The binder covered two neighbouring parts of Peptidase M55, from the Terrabacteria group: an N-terminal strand mixing hydrophobic and basic side chains, and a helical patch bearing leucines and glutamates. The minibinder, 64 residues long, paired its first strand with the target's strand, flanked it with a helix, and laid its second and third strands across the helical patch.

Target sequence: MLRIVRRKPMTLKVYISVDMEGVSGVVHKDHTSRDGDDYQLARRLMTLEANAAIEGAFDARALEVVVNDSHGTMRNLIPELLDPRAQLITGSPKPLSMMQGIDNTFSAAICIGYHARAGTSGILDHTMSGRAVYDLRINGKSQGEFGLNSGIAGYFGVPMVMISGDSAATSQATDLVPDIVTAAVKEAVTRYSAKCLSPIMAQSLIKEQSKLGVESRELIAPIKYPTPTTLTLQFMNTAMAEIAEMIPGVERNNDVTVSYTSEDYLEAFKCIRALLIIAGTL

Starting binder sequence: DEEFERTLRFVLSVVAPIVEIMEEEGDDDDGVWDILYENDNVTIRVIIFRDADGNIVVLMRIRR

Here is the predicted structure of the unmutated complex.
């Protein structure tokens, strides 16, 4: 009924996945696309928010921090501006995408600059590919990138402890991980307009909440999807589903929808990744 | 309710002496205290530690 234990703190290695759409001040493709007029500003803001999370993690006594550039080309974070205490995973392709490099040696995972799943009233909502994905489901429930990535972290026993983004993204994260620490740095007015915290205030909030999230890691359970896990992918058009069906084990559910079922969540995730790469050629 | 309030007061009565011990030991106490109270109606977990600045931090999760 009552247990009291005093123990040594564990070695603390923190993983940080950084996207761009959820960065304060970012609202448009001109921010998030490499050829966009506002891209250089957005990549600086993205890097500064990543630095705030790195600082929060070290303030929580992290010994090691690994940062994964998790947006688009995955070559957005500015290495010379990034906090030198972190190691950077940059470039694409990556088999585990936004969670590349995570494993069971990590104690906590942080998501910075995230956005809501496809079909959500929020800034730049989409799931993986806005061009290809109408809806993605894990065991019948619609999920976004946070949901997919939580499954990867949980596969390795790593809790998702903190997320920043617009209020739609942080709300969806709390629905999946009730004890997750959040930093809502902006609130959508439309898909393409938001009321934002200033960059300095967003960074201050991210630092504070990253620290709290890492400190709270033992109170936050890793996500574990039931097995067998079924990932369902509703495409934007029929050709994407028609070609996806070529892959052994992929089942056609209707004219635009396929699914893949596996006892191994990483196998299912990698299948969906491959299908989306193929869909991108069409 | 009265039972939950009584339970919470009991858990806090366990936490207070630990904080006093940590205050007396100062910054050289790097341990983590992990307190679990559980009955048929509630689970309360408390984590107590010093942060990097030397502050004593108390984190509590209650599941009813």

All structures and binding outcomes described here were predicted by computation, and none was measured. Each trial was compared with the parent sequence, meaning the best design up to that point.

The first trial made the replacement Asp30Asn in a binder loop, and it was predicted to be tolerated. Aspartate had only grazed target Pro9 and Arg61, whereas asparagine rested against Pro9. The closer contact left the ranking about level, and the parent sequence stayed.

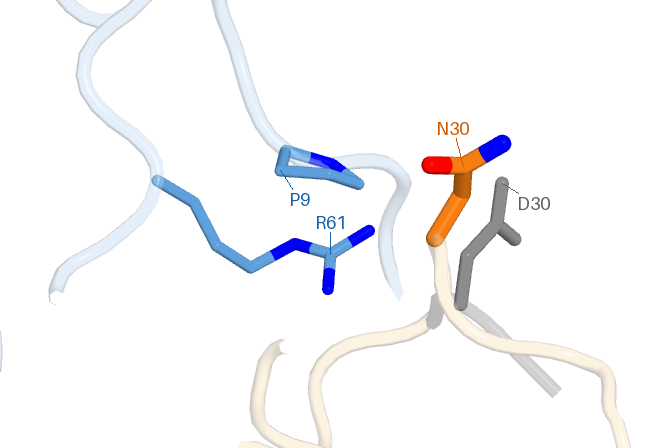
Asp30Asn near target Pro9 and Arg61, with the old side chain in gray, the new one in orange and target residues in blue. The close-ups each come from a single predicted structure, whose polar contacts are dashed; the text counts only contacts that most of the models share.

Ile35Gln with Arg45His ranked far lower. In the parent sequence, first-strand Ile35 lay against target Ile4, while second-strand Arg45 touched target Leu219 and hydrogen-bonded to the backbone of Glu218. The variant could not be placed reliably on the target. Losing either a hydrophobic contact or the long reach of arginine may have been responsible.

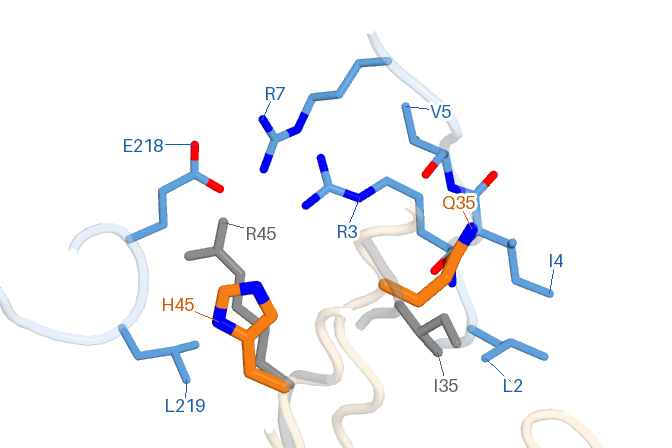
Ile35Gln and Arg45His laid onto the parent's pose, near target Ile4, Glu218 and Leu219.

With Tyr37Leu in the first strand and Ile47Val in the second, the design was predicted to bind worse. The new side chains still met target Leu2 and Leu219, respectively, but being smaller, they perhaps covered them less well. Binder Arg61 also lost its hydrogen bond to the target's Leu219 backbone.

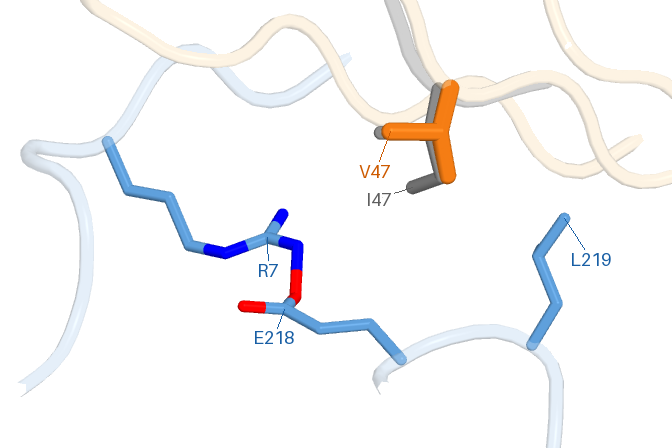
Ile47Val beside target Arg7, Glu218 and Leu219.

The first-strand pair Trp33Asp and Ile35Asp was predicted to be severely damaging. Both original residues had covered target Ile4, and the tryptophan also lay along target Arg6. No dependable binding arrangement emerged. Although the target strand was rich in arginine, carboxylates were probably poor substitutes around its hydrophobic isoleucine.

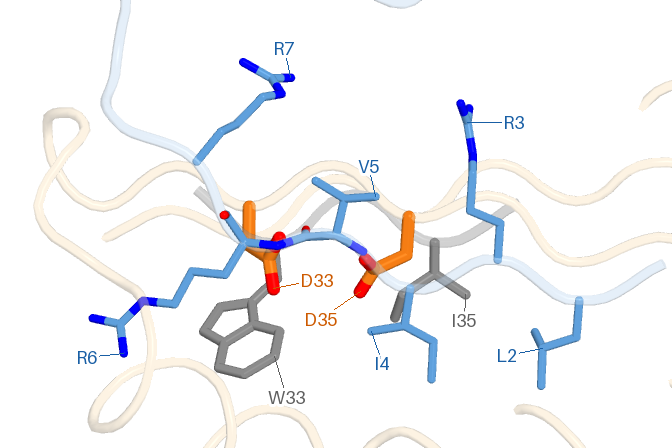
Trp33Asp and Ile35Asp superimposed on the parent's pose, near target Ile4 and Arg6.

When Asp34Asn, Leu36Lys and Phe49Trp were combined, the modelled interaction became much weaker. In the first strand, Asp34 and Leu36 had made backbone hydrogen bonds to target Val5 and Arg3, with Asp34 adding a salt bridge to Arg7. Second-strand Phe49 had leaned on target Glu215. The variant's placement was uncertain, although a more positive binder strand might have paired poorly with a basic partner.

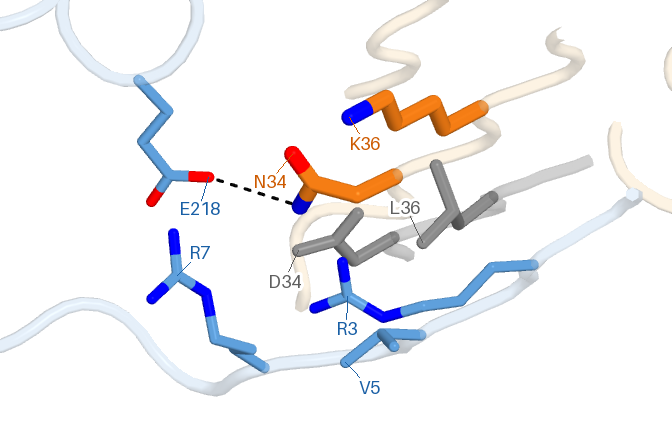
Asp34Asn and Leu36Lys with target Arg3, Val5, Arg7 and Glu218.

A trial of Tyr37Trp and Asp51Ala ranked lower. Tryptophan preserved the contact with target Leu2. In the second strand, however, alanine gave up a salt bridge to target Lys211 and a backbone hydrogen bond to target Arg61. Those losses offered a plausible cause, though the bulkier ring could also have contributed.

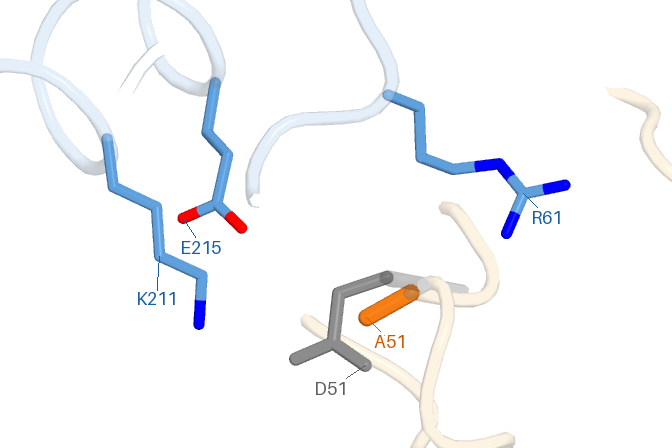
Asp51Ala near target Arg61, Lys211 and Glu215.

The variant carrying Ile35Trp and Ile47Gln was predicted to bind far worse. The two isoleucines had contacted target Ile4 and Leu219, and without them no convincing complex formed. Tryptophan may have been too large for the first site, or glutamine too polar for the second.

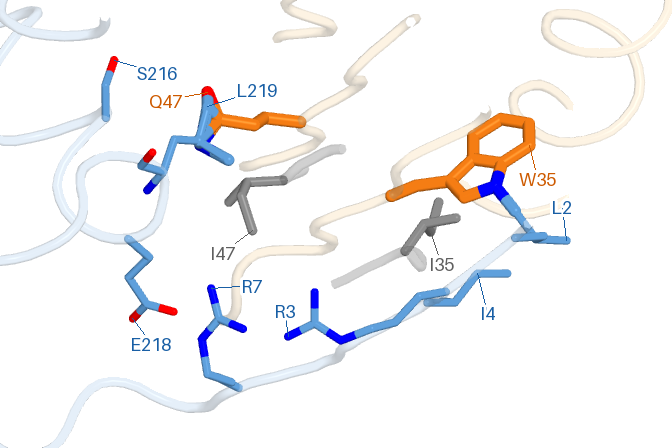
Ile35Trp and Ile47Gln amid target residues including Ile4 and Leu219.

Gly31Asp with Leu36Ser was predicted to be advantageous. The loop glycine had scarcely reached the target, whereas aspartate lay against target Arg6 and Arg7 and formed salt bridges with Arg6 and Lys8. Serine kept the backbone hydrogen bond to target Arg3, and binder Arg45 gained a salt bridge to target Glu218. Charge pairing in the loop seemed the likeliest benefit, but neither replacement was tested alone. Both entered the parent sequence.

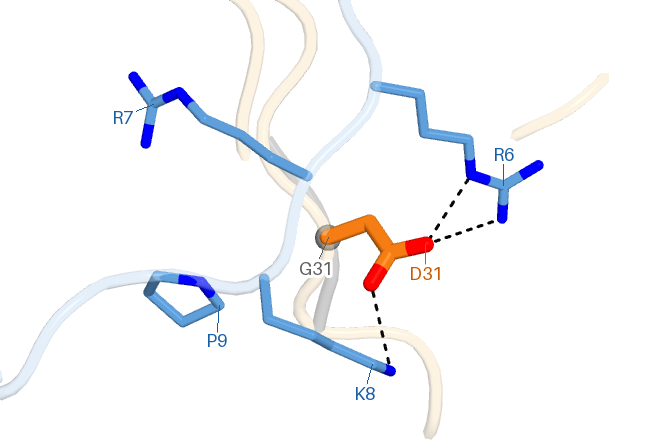
Gly31Asp beside target Arg6, Arg7, Lys8 and Pro9.

In the same loop, Asp29Asn ranked higher and was carried forward. Aspartate had formed a salt bridge with target Arg6, which asparagine only brushed. Salt bridges from binder Asp34 to target Arg7 and from binder Arg45 to target Glu218 also disappeared. The contacts therefore did not explain the gain.

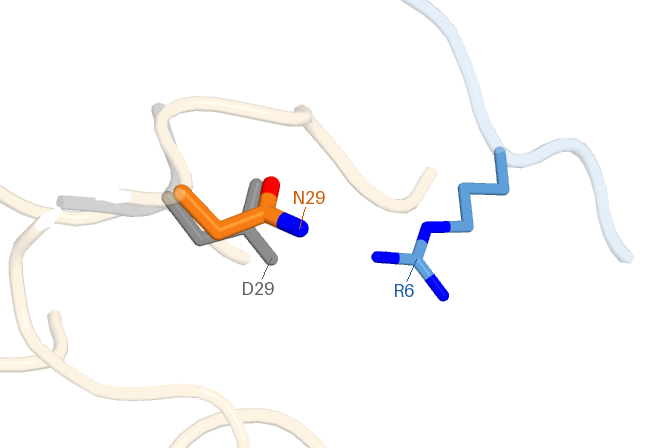
Asp29Asn next to target Arg6.

Ile18Val, Val32Ile and Phe49Gln together made the modelled interaction stronger, and all three were kept. Helix position 18 lost a marginal contact with target Ile4, while first-strand position 32 retained its backbone pairing with target Arg7 and its packing against Arg7 and Pro9. Glutamine exchanged the ring's contact with target Glu215 for a hydrogen bond to that residue's backbone. Nearby, binder Asp51 regained its salt bridge to target Lys211, though it also approached the like-charged Glu215. The new polar contacts may have helped, but no single replacement could be credited.

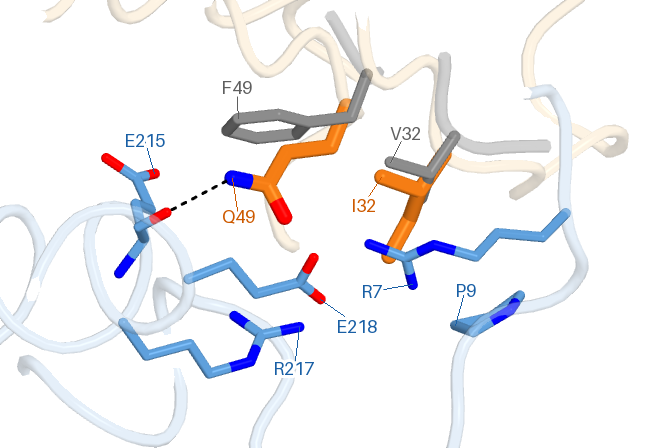
Val32Ile and Phe49Gln near target Arg7, Pro9 and Glu215.

Gln49Ile, made alone, was predicted to bind worse. Isoleucine touched target Glu215, but its side chain could not supply the hydrogen bond, and binder Leu59 lost contact with target Leu212 and Ser216. This supported the inference that a polar amide suited position 49 better than a hydrocarbon.

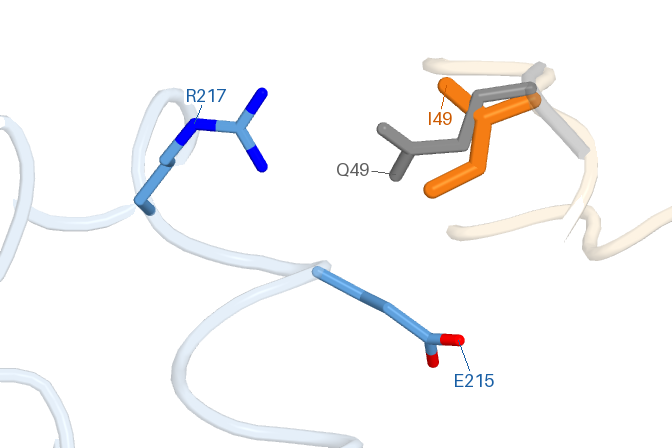
Gln49Ile beside target Glu215 and Arg217.

The second-strand combination of Arg45Met, Gln49Arg and Arg50Val ranked far below the parent sequence. In the parent, Arg45 again had its salt bridge to target Glu218, and both Arg45 and Gln49 hydrogen-bonded to the target's backbone, while Arg50 merely skirted target Arg61. The variant found no well-defined position, possibly because its polar links to the helical patch were disrupted.

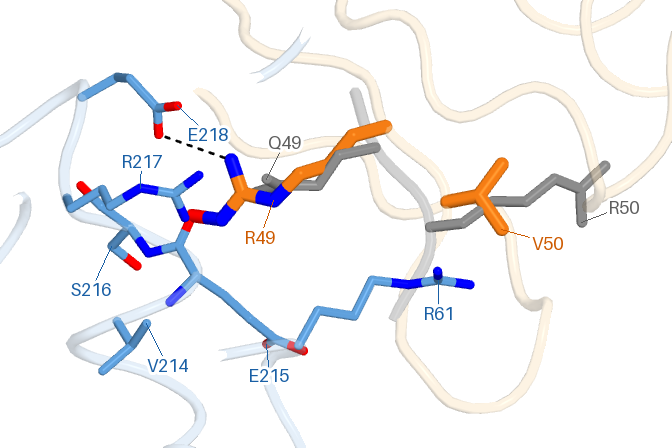
Gln49Arg and Arg50Val near target Arg61, Glu215 and Glu218.

Lengthening a loop side chain through Asp30Glu left the modelled interaction essentially unchanged. Glutamate kept the contact with target Pro9 and reached target Arg61 to form a salt bridge. Competition from water may have limited the value of that ion pair, and the replacement was not retained.

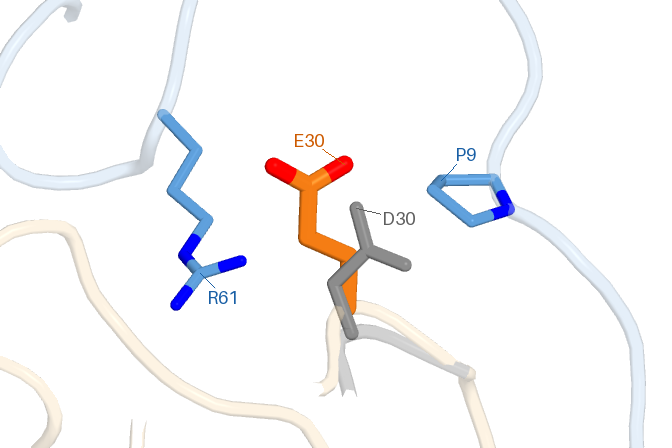
Asp30Glu with target Pro9 and Arg61.

Glu24Ala, in the binder's helix, ranked about the same and was not adopted. Neither residue made a lasting contact with the target, consistent with a position outside the interface.

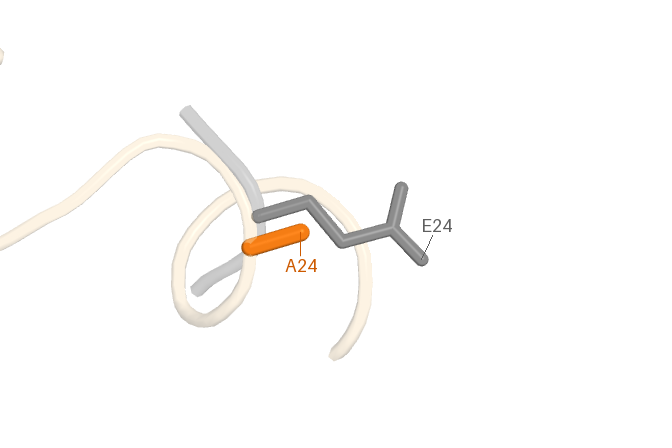
Glu24Ala, with no target residue close enough to be drawn.

Val14His in the helix and Leu59Val in the third strand were predicted to be tolerated, without advantage. Histidine added target Leu2 to the existing contact with Ile4. At position 59, packing shifted from target Leu212, Glu215 and Ser216 to Ser216 and Leu219. Gains and losses may have balanced, and the parent sequence stood.

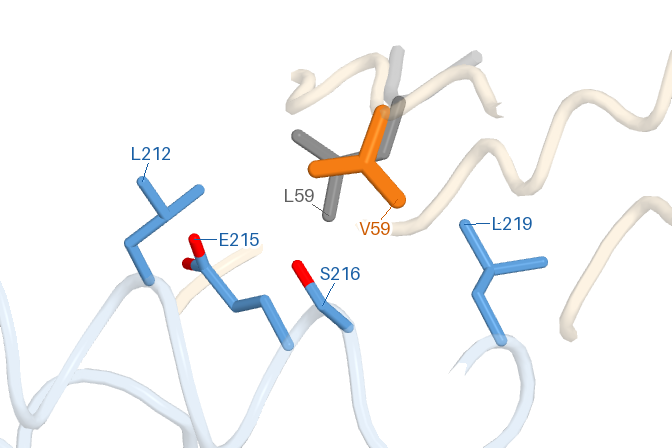
Leu59Val among target Leu212, Glu215, Ser216 and Leu219.

The best design overall came from the tenth trial and carried Ile18Val, Asp29Asn, Gly31Asp, Val32Ile, Leu36Ser and Phe49Gln. It ranked far higher than the starting binder, and its interface was predicted with confidence.

Final binder sequence: DEEFERTLRFVLSVVAPVVEIMEEEGDDNDDIWDISYENDNVTIRVIIQRDADGNIVVLMRIRR

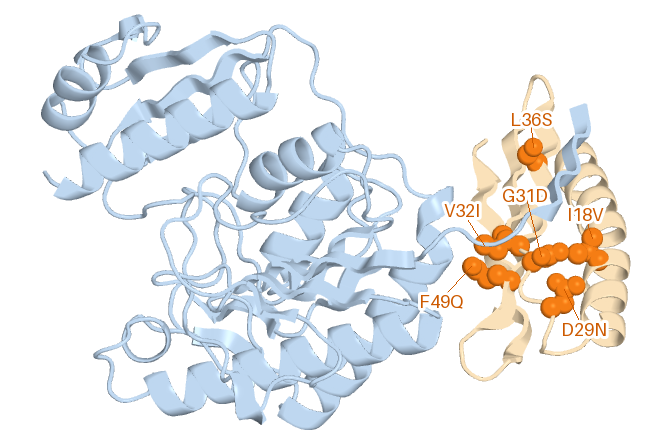
The whole final complex, with the target in pale blue, the binder in pale orange and side chains that differ from the start as orange spheres.

Along the target's N-terminal strand, the predictions favored backbone pairing through binder positions 32, 34, 36 and 38, with Phe10, Val14, Trp33, Ile35 and Tyr37 providing hydrophobic cover for target Leu2 and Ile4. In the binder loop, the placement of charge appeared to matter more than its amount: the preferred design had an acid at 31, facing target Arg6 and Lys8, and a neutral amide at 29.

At the helical patch, the predictions favored binder Arg45 against target Glu218, aliphatic side chains at 47 and 59, a hydrogen-bonding glutamine at 49, and Asp51 near target Lys211. They disfavored isoleucine at 49, as well as variants that made position 35 polar or bulky, put an acid at 33, or removed Arg45, Ile47 or Asp51, although these latter warnings all rested on combined replacements.